Scientist: The target is NAD(P)H-hydrate epimerase from Butyricicoccus: MTVTAAEMKEIERKAAEGGLSYEQMMENAGRAVADFVQEKQPVLRTAAIFVGKGNNGGDGLVAARYLRERGVRAAVILVEGEPKSEQARANFAKLDEKTPIWPIEELQMDQINWIFDADAAIDAVYGTGFHGELSDVARAATTMLCRSFGMVFAIDLPSGVNADTGELAVGAAMADHTIALHAEKPAHSLAKANCGLTHVADIGIK

The starting minibinder is: MSLRLQLLHLRFDIYMVNKGVQAVEAGKIPVEAIEDDFEELFERYKELAKKIPPSNINMKQATEGVFDLRERVEAEKKK

Computed backbone of the complex, before any changes:
């Protein structure tokens, strides 16, 4: 089953009306991301999670929390400042106090080295709602993702890929695996080179 | 692209050239394989050094990295 960005938004809205809150959907999504990343990288010791300001970033923050609770050294790289959406802000607040939180424009050389060398890199910058161009700071994030020595995972879609058309913004990310939430979007087949192998994660929507 | 972001990308490239230099030092590739990459990095560094004060912490890190790489490349060329 393939759904457009607009269809996915309506599916989520109806799920919330039916009692599966946006908060619970994000919790389910981040847990599924953590589970899948650990499945694909079984010797996962370090993870770099690139977090946007919206709900894709929120999914990444939940994933970071689950990975850290499981003993993985996960660091959060803030790409466009602190989270802005309600659910993303709530999940940012749930991170344990020892979580490394690194704004991308303030990275030091040792942090840059650590990020490039991480066992997994997780793209949580933009997902289904992306259109237009990547900002310069987002392109710095996708550059690091593309040069990562570890396995690269995209939450929902690689940043810079249009969900409906597969069109690529300049500097769009490439992933080894994409974790589509609930259903594939047209881009998962139309931009397969960027999306890599797509896995559909169940987030509790019936 | 802002000077702050240009300097960030330079520091990404310090990492990448360092990996090449490490491969040279390990005997896996000849120093000639990375000379052009290092020279390009050094030219970009010099351009940013004209625009960003040497007291800037990120610029200091870039300076330390670039000159460390230069020293190591020169040492390998003498072998």
């Amino acid at each position: 089953m393939t759904v457009t960005a607009a269809e996915m938004k309506e599916i989520e809205r109806k799920a919330a009306e039916g009692g599966l809150s946006y908060e619970q959907m994000m919790e389910n999504a981040g847990r599924a991301v953590a589970d899948f990343v650990q499945e694909k990288q079984p010797v996962l010791r370090t993870a770099a999670i690139f977090v946007g300001k919206g709900n894709n970033g929120g999914d990444g923050l939940v994933a970071a929390r689950y990975l850290r609770e499981r003993g993985v050294r996960a660091a959060v790289i803030l790409v466009e400042g602190e989270p802005k959406s309600e659910q993303a802000r709530a999940n940012f607040a749930k991170l344990d106090e020892k979580t490394p939180i690194w704004p991308i424009e303030e990275l030091q050389m040792d942090q840059i080295n650590w990020i490039f060398d991480a066992d997994a890199a997780i793209d949580a910058v933009y997902g289904t709602g992306f259109h237009g161009e990547l900002s310069d700071v987002a392109r710095a994030a996708t550059t690091m993702l593309c040069r990562s020595f570890g396995m690269v995972f995209a939450i929902d879609l690689p940043s810079g890929v249009n969900a409906d058309t597969g069109e690529l913004a300049v500097g769009a990310a490439m992933a080894d695996h994409t974790i589509a939430l609930h259903a594939e979007k047209p881009a998962h087949s139309l931009a397969k080179a960027n999306c890599g192998l797509t896995h559909v994660a169940d987030i509790g929507i019936k | 692209m802002s000077l702050r972001l240009q300097l960030l990308h330079l520091r990404f490239d310090i990492y990448m050239v360092n990996k090449g230099v490490q491969a040279v030092e390990a005997g896996k590739i000849p120093v000639e394989a990375i000379e052009d990459d290092f020279e390009e990095l050094f030219e970009r560094y010099k351009e940013l050094a004209k625009k960003i004060p040497p007291s800037n912490i990120n610029m200091k890190q870039a300076t330390e990295g670039v000159f460390d790489l230069r020293e190591r490349v020169e040492a390998e060329k003498k072998k």

All structures and binding effects here are model predictions, so experiments might show something different.

The first round is Y15W/Q61L. The binder's Tyr15 rests against the target's Asn113, Phe116, Asp117 and Phe149 and hydrogen-bonds to Asp117, while its Gln61 bonds to the target's Met109 backbone. What happens to binding?

Colleague: It likely falls sharply, and no reliable complex emerges. Tryptophan lacks tyrosine's hydroxyl and leucine lacks glutamine's amide, so either could be responsible.

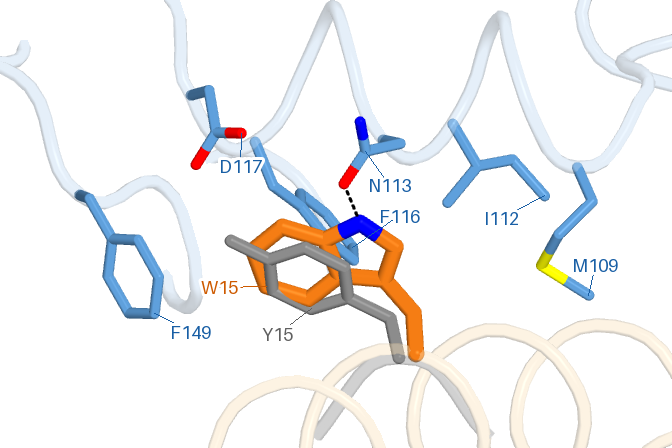
Y15W near the target's Asn113, Phe116, Asp117 and Phe149, with the old side chain gray, the new one orange and target residues blue. Dashes in these pictures mark polar contacts in a single prediction; the discussion ignores those that don't recur across predictions.

Scientist: Does Q61L alone, replacing that third-helix partner of the target's Met109, strengthen binding?

Colleague: No, predicted binding gets far weaker, again without a dependable pose. Leucine's side chain cannot hydrogen-bond, which suggests that this polar link helps seat the binder.

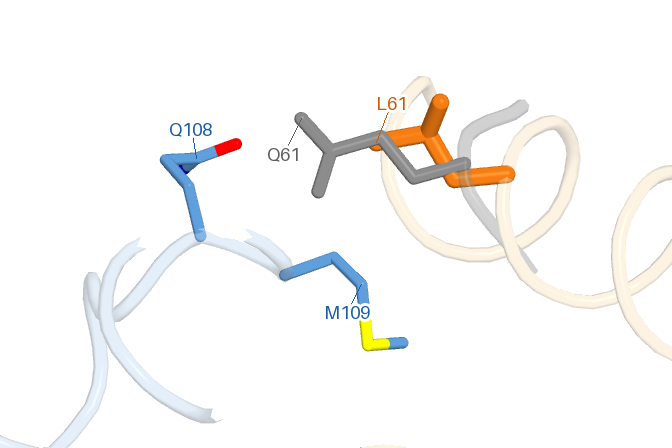
Q61L beside the target's Gln108 and Met109.

Scientist: Phe12, on the binder's first helix, lies against the target's Ile112, Phe116, Ala140, Thr143 and Met144. Is F12I a gain or a loss?

Colleague: A large predicted loss, with the binder's placement uncertain. Isoleucine is hydrophobic too, but probably cannot cover this broad, mostly nonpolar patch as a ring does.

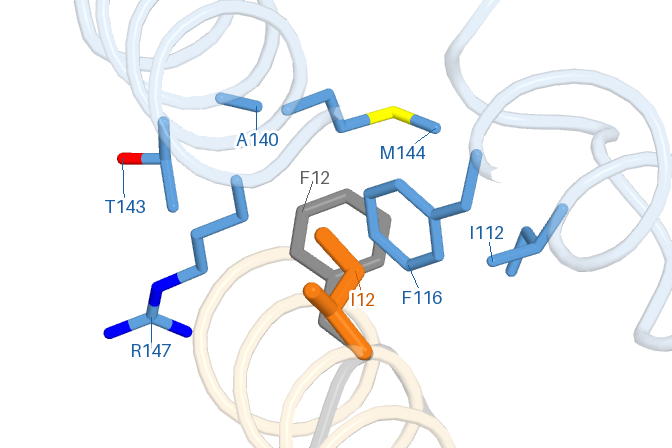
F12I among the target's Ile112, Phe116, Ala140, Thr143 and Met144.

Scientist: What happens with F12V, on that same patch?

Colleague: Modelled binding drops steeply, and no convincing pose appears. Valine is smaller still and, like isoleucine, branches next to the backbone, which suits helices poorly. We keep Phe12.

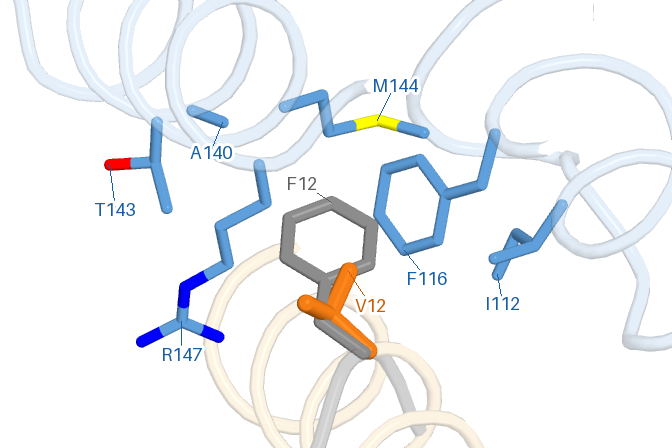
F12V facing the target's Ile112, Phe116, Ala140, Thr143 and Met144.

Scientist: The binder's Leu8, one turn away, touches the target's Ile104. Does L8V strengthen binding?

Colleague: No, it is expected to weaken greatly, and the complex becomes uncertain. Valine may be too short to reach that hydrophobic partner.

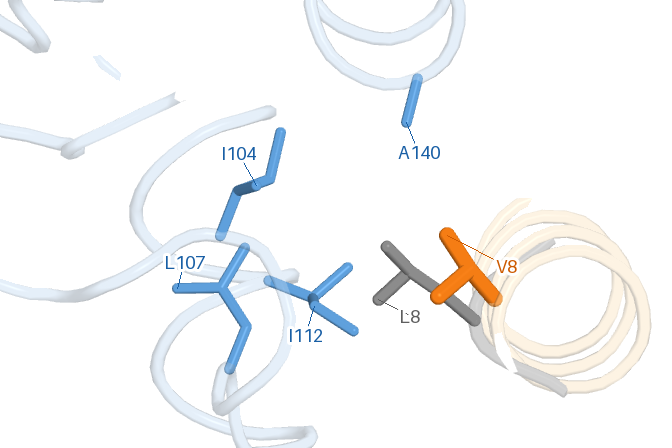
L8V laid onto the earlier design's pose, near the target's Ile104, Leu107 and Ile112.

Scientist: The binder's Arg11 hydrogen-bonds to the target's Leu107 backbone and leans on Met109 and Ile112. Is R11M a gain or a loss?

Colleague: A predicted gain, making this the best design so far. Met11 touches the target's Gln108, Met109 and Ile112. The binder's Asn58 now bonds to the Leu107 backbone, and its Gln61 also nestles against Met109. A flexible, uncharged chain plausibly suits these greasy neighbors, while Asn58 takes over the polar job.

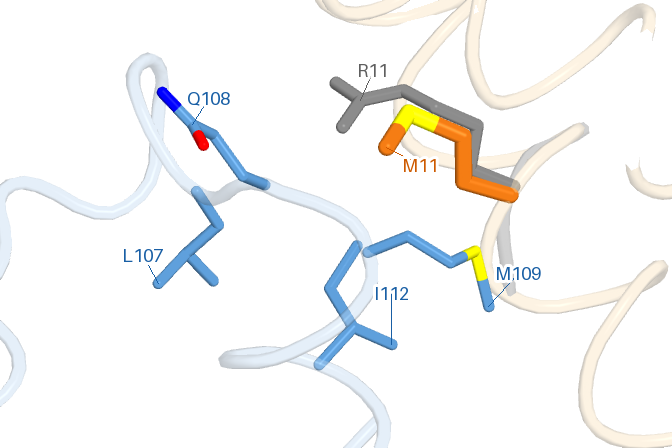
R11M beside the target's Leu107, Gln108, Met109 and Ile112.

Scientist: Glu35, on the binder's second helix, has no lasting contact with the target. What happens with E35L?

Colleague: Binding likely stays put. Leucine makes no lasting contact either, so the interface presumably notices little. Glu35 stays.

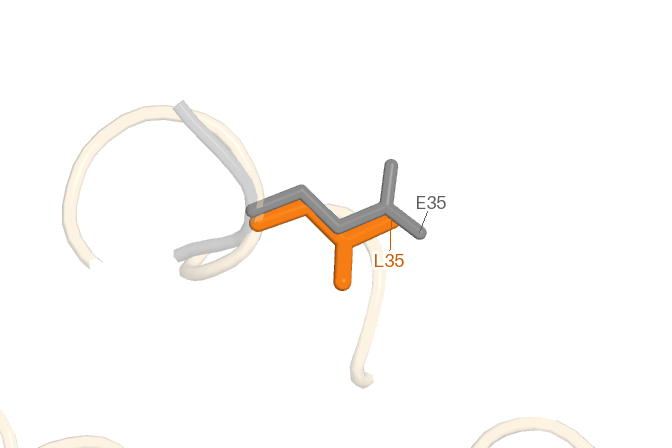
E35L, with no target residue close enough to be drawn.

Scientist: The binder's Met11 meets the target's Gln108, Met109 and Ile112, and its Lys19 forms a salt bridge with Asp117 and touches Phe149. Does M11F/K19H strengthen binding?

Colleague: No, computed binding is much weaker. Phe11 loses Gln108, and His19 keeps only Phe149. The binder's Asn58 and Gln61 lose their contacts, although its Arg4 picks up the Leu107 backbone. The rigid ring may displace the third helix, or the missing salt bridge may matter more.

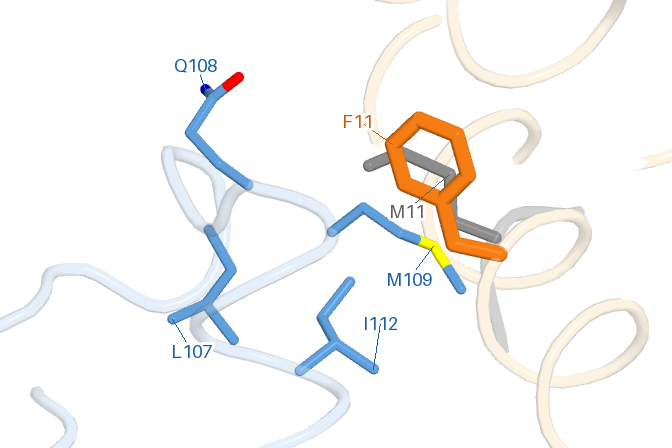
M11F near the target's Leu107, Gln108, Met109 and Ile112.

Scientist: In the best design so far, Arg4 only rests on the target's Glu105, and Met11 still sits by Gln108, Met109 and Ile112. Is R4K/M11R a gain or a loss?

Colleague: Seemingly a wash in the predictions, so it isn't kept. Lys4 adds a salt bridge to the target's Glu106. Arg11 reclaims the Leu107 backbone, Asn58 lets it go, and the binder's Gln61 gains a bond to Gln108. The mutations may offset each other.

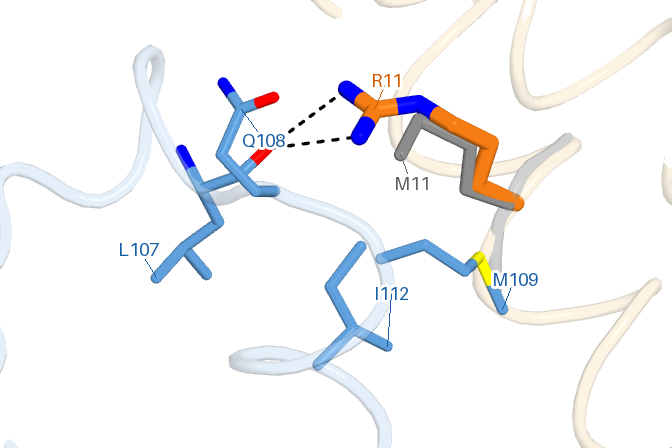
M11R beside the target's Leu107, Gln108, Met109 and Ile112.

Scientist: What happens with R4K alone, next to the target's Glu105?

Colleague: Binding likely goes up, and this becomes the best design so far. Lys4 keeps Glu105 and pairs with Glu106, so its charge seems better placed on this acidic loop. That also suggests Arg11 cancelled the benefit in the previous round.

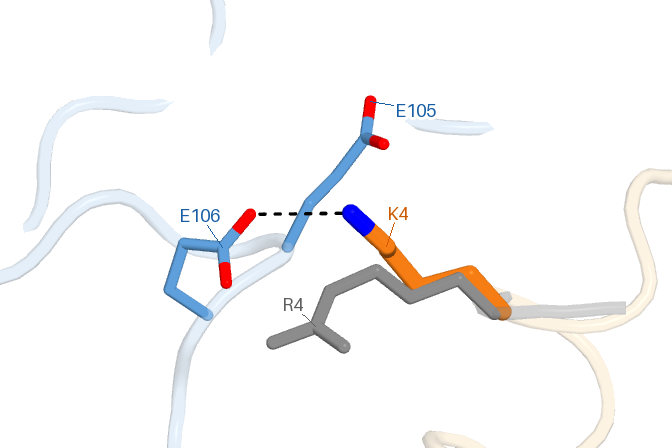
R4K beside the target's Glu105 and Glu106.

Scientist: The binder's Met1 grazes the target's Asp136, and its His9 lies on Ala140 and Thr143. Does M1W/H9T strengthen binding?

Colleague: No, the prediction is far weaker, with no trustworthy pose. Tryptophan might crowd the edge, or threonine might fall short of the target's helix. This round cannot separate them.

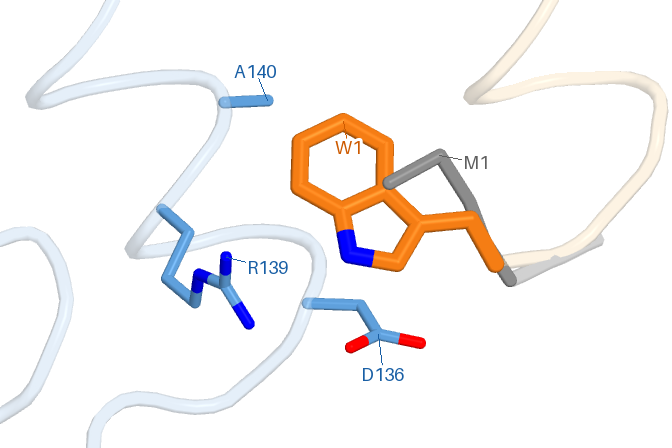
M1W near the target's Asp136, Arg139 and Ala140.

Scientist: Is L5I/H9T a gain or a loss? The binder's Leu5 touches the target's Glu105, Asp136 and Val137, and His9 covers Ala140 and Thr143.

Colleague: A large modelled loss. Ile5 drops Asp136, and Thr9 makes no stable contact. The binder's Lys4, Phe12 and Tyr15 lose packing too, as though the helix sits less snugly. H9T is a suspect in both rounds, but is never tested alone.

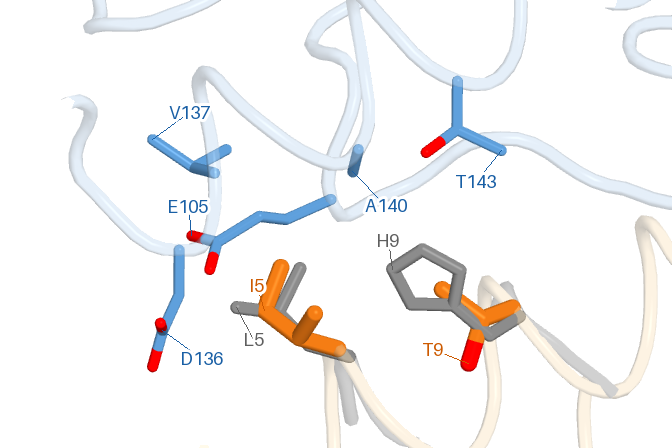
L5I/H9T facing the target's Glu105, Asp136, Val137, Ala140 and Thr143.

Scientist: What happens with L8A/K19Q? Leu8 touches the target's Ile104, while Lys19 pairs with Asp117 and rests on Phe149.

Colleague: Binding likely goes far down. Ala8 loses its contact, and neutral Gln19 retains only Phe149. The binder's Lys4, Phe12 and Tyr15 again lose packing, although its Met1 backbone bonds to Asp136. Shortening position 8 fits the L8V result, but the lost charge may contribute.

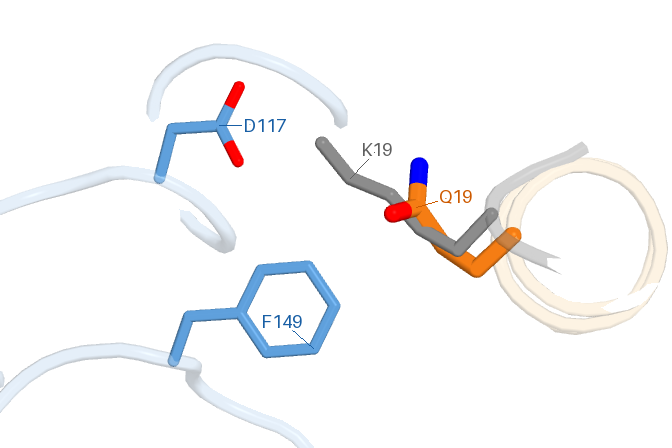
K19Q beside the target's Asp117 and Phe149.

Scientist: The binder's Asp13 forms a salt bridge with the target's Arg147. Does D13L strengthen binding?

Colleague: No, predicted binding gets weaker. Leucine finds no consistent partner, so the charge pair apparently goes without compensation.

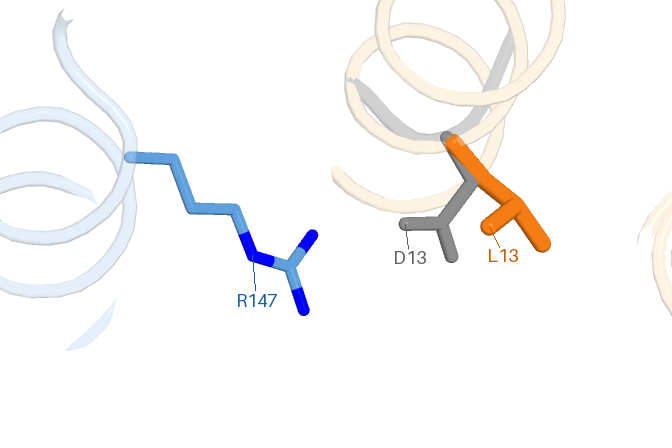
D13L near the target's Arg147.

Scientist: Is D13W, opposite the same arginine, a gain or a loss?

Colleague: A predicted loss. Tryptophan can stack on arginine, but makes no lasting contact here. Both substitutions suggest that negative charge matters more than size, and Asp13 stays.

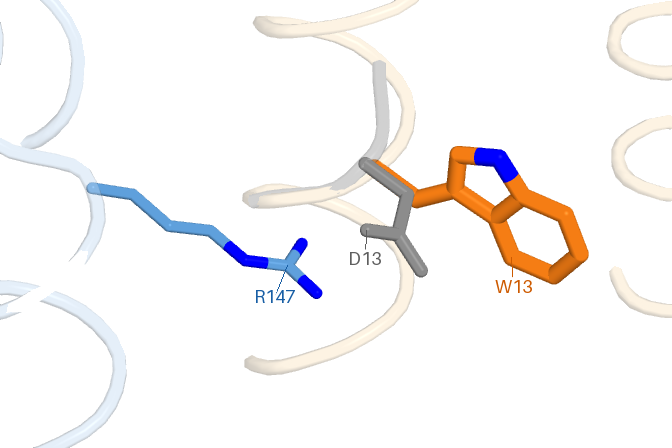
D13W near the target's Arg147.

Scientist: The binder's Leu10 has no regular target contact, and its Met16 touches Arg147. What happens with L10V/M16F?

Colleague: Binding likely rises, giving a new best design so far. Phe16 meets the target's Phe116, Arg147 and Phe149, while Val10 stays out of contact. The binder's His9 and Phe12 lose Ala140. Added aromatic packing is a plausible reason, though neither mutation is tested separately.

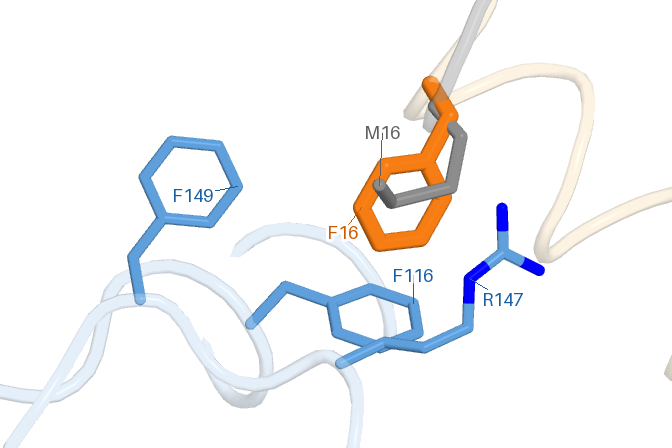
M16F among the target's Phe116, Arg147 and Phe149.

Scientist: Phe12 now contacts the target's Ile112, Phe116, Thr143 and Met144. Does F12L strengthen binding?

Colleague: No, it is expected to weaken. Leu12 keeps all but Thr143, and the binder's Leu8 gains Leu107 and Ile112. However, Tyr15 loses its packing on the target's Asp117, and Lys19 loses its salt bridge. As with isoleucine and valine, a smaller side chain seems to fill the patch less well.

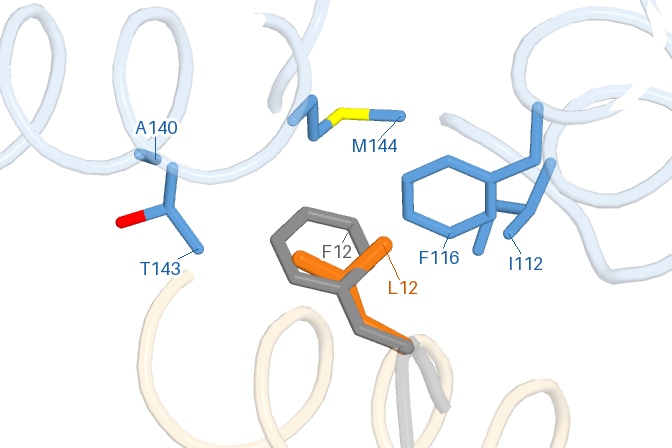
F12L facing the target's Ile112, Phe116, Thr143 and Met144.

Scientist: The binder's Gln61 still bonds to the target's Met109 backbone. Is Q61P a gain or a loss?

Colleague: A computed loss. Proline makes no sustained contact and may distort the helix. Like leucine, it cannot supply that hydrogen bond.

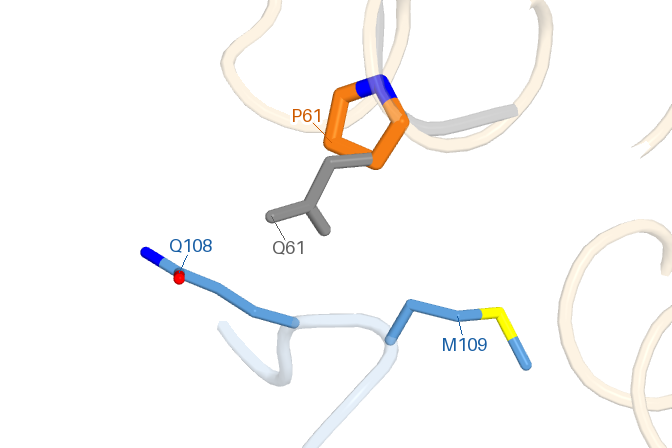
Q61P beside the target's Gln108 and Met109.

Scientist: Which design is best overall?

Colleague: The one carrying R4K/L10V/R11M/M16F, predicted to bind far better than the start and with a confident interface: MSLKLQLLHVMFDIYFVNKGVQAVEAGKIPVEAIEDDFEELFERYKELAKKIPPSNINMKQATEGVFDLRERVEAEKKK

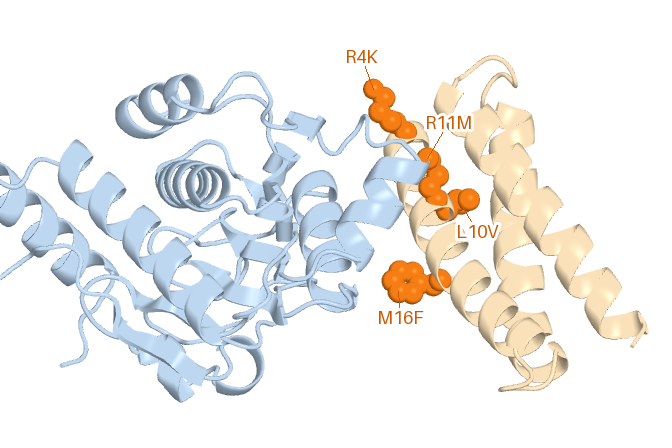
The whole final complex, with the target pale blue, the binder pale orange and side chains that differ from the start as orange spheres.

Scientist: What does this target want from a binder?

Colleague: The predictions favor a helix with a hydrophobic center and polar anchors around it. The binder's Phe12 covers the target's Ile112, Phe116, Thr143 and Met144, and Leu8 reaches Ile104. Flexible, uncharged Met11 suits Met109 and Ile112. The binder's Tyr15 and Phe16 meet the target's Phe116 and Phe149, while Leu5 and His9 add packing, though those four positions change only in paired mutations.

Around that center, the predictions favor the binder's acidic Asp13 opposite Arg147, and probably basic Lys19 opposite Asp117. Lysine is preferred at position 4, beside the target's acidic loop, although its Glu106 salt bridge is absent from the final model. On the binder's third helix, the amides of Asn58 and Gln61 hold the target's backbone at Leu107 and Met109.

Avoid shrinking positions 8 and 12, restoring arginine at 11, or trading Asp13 or Gln61 for nonpolar side chains. Be wary of threonine at 9 and of removing the charge at 19, though that evidence is less direct.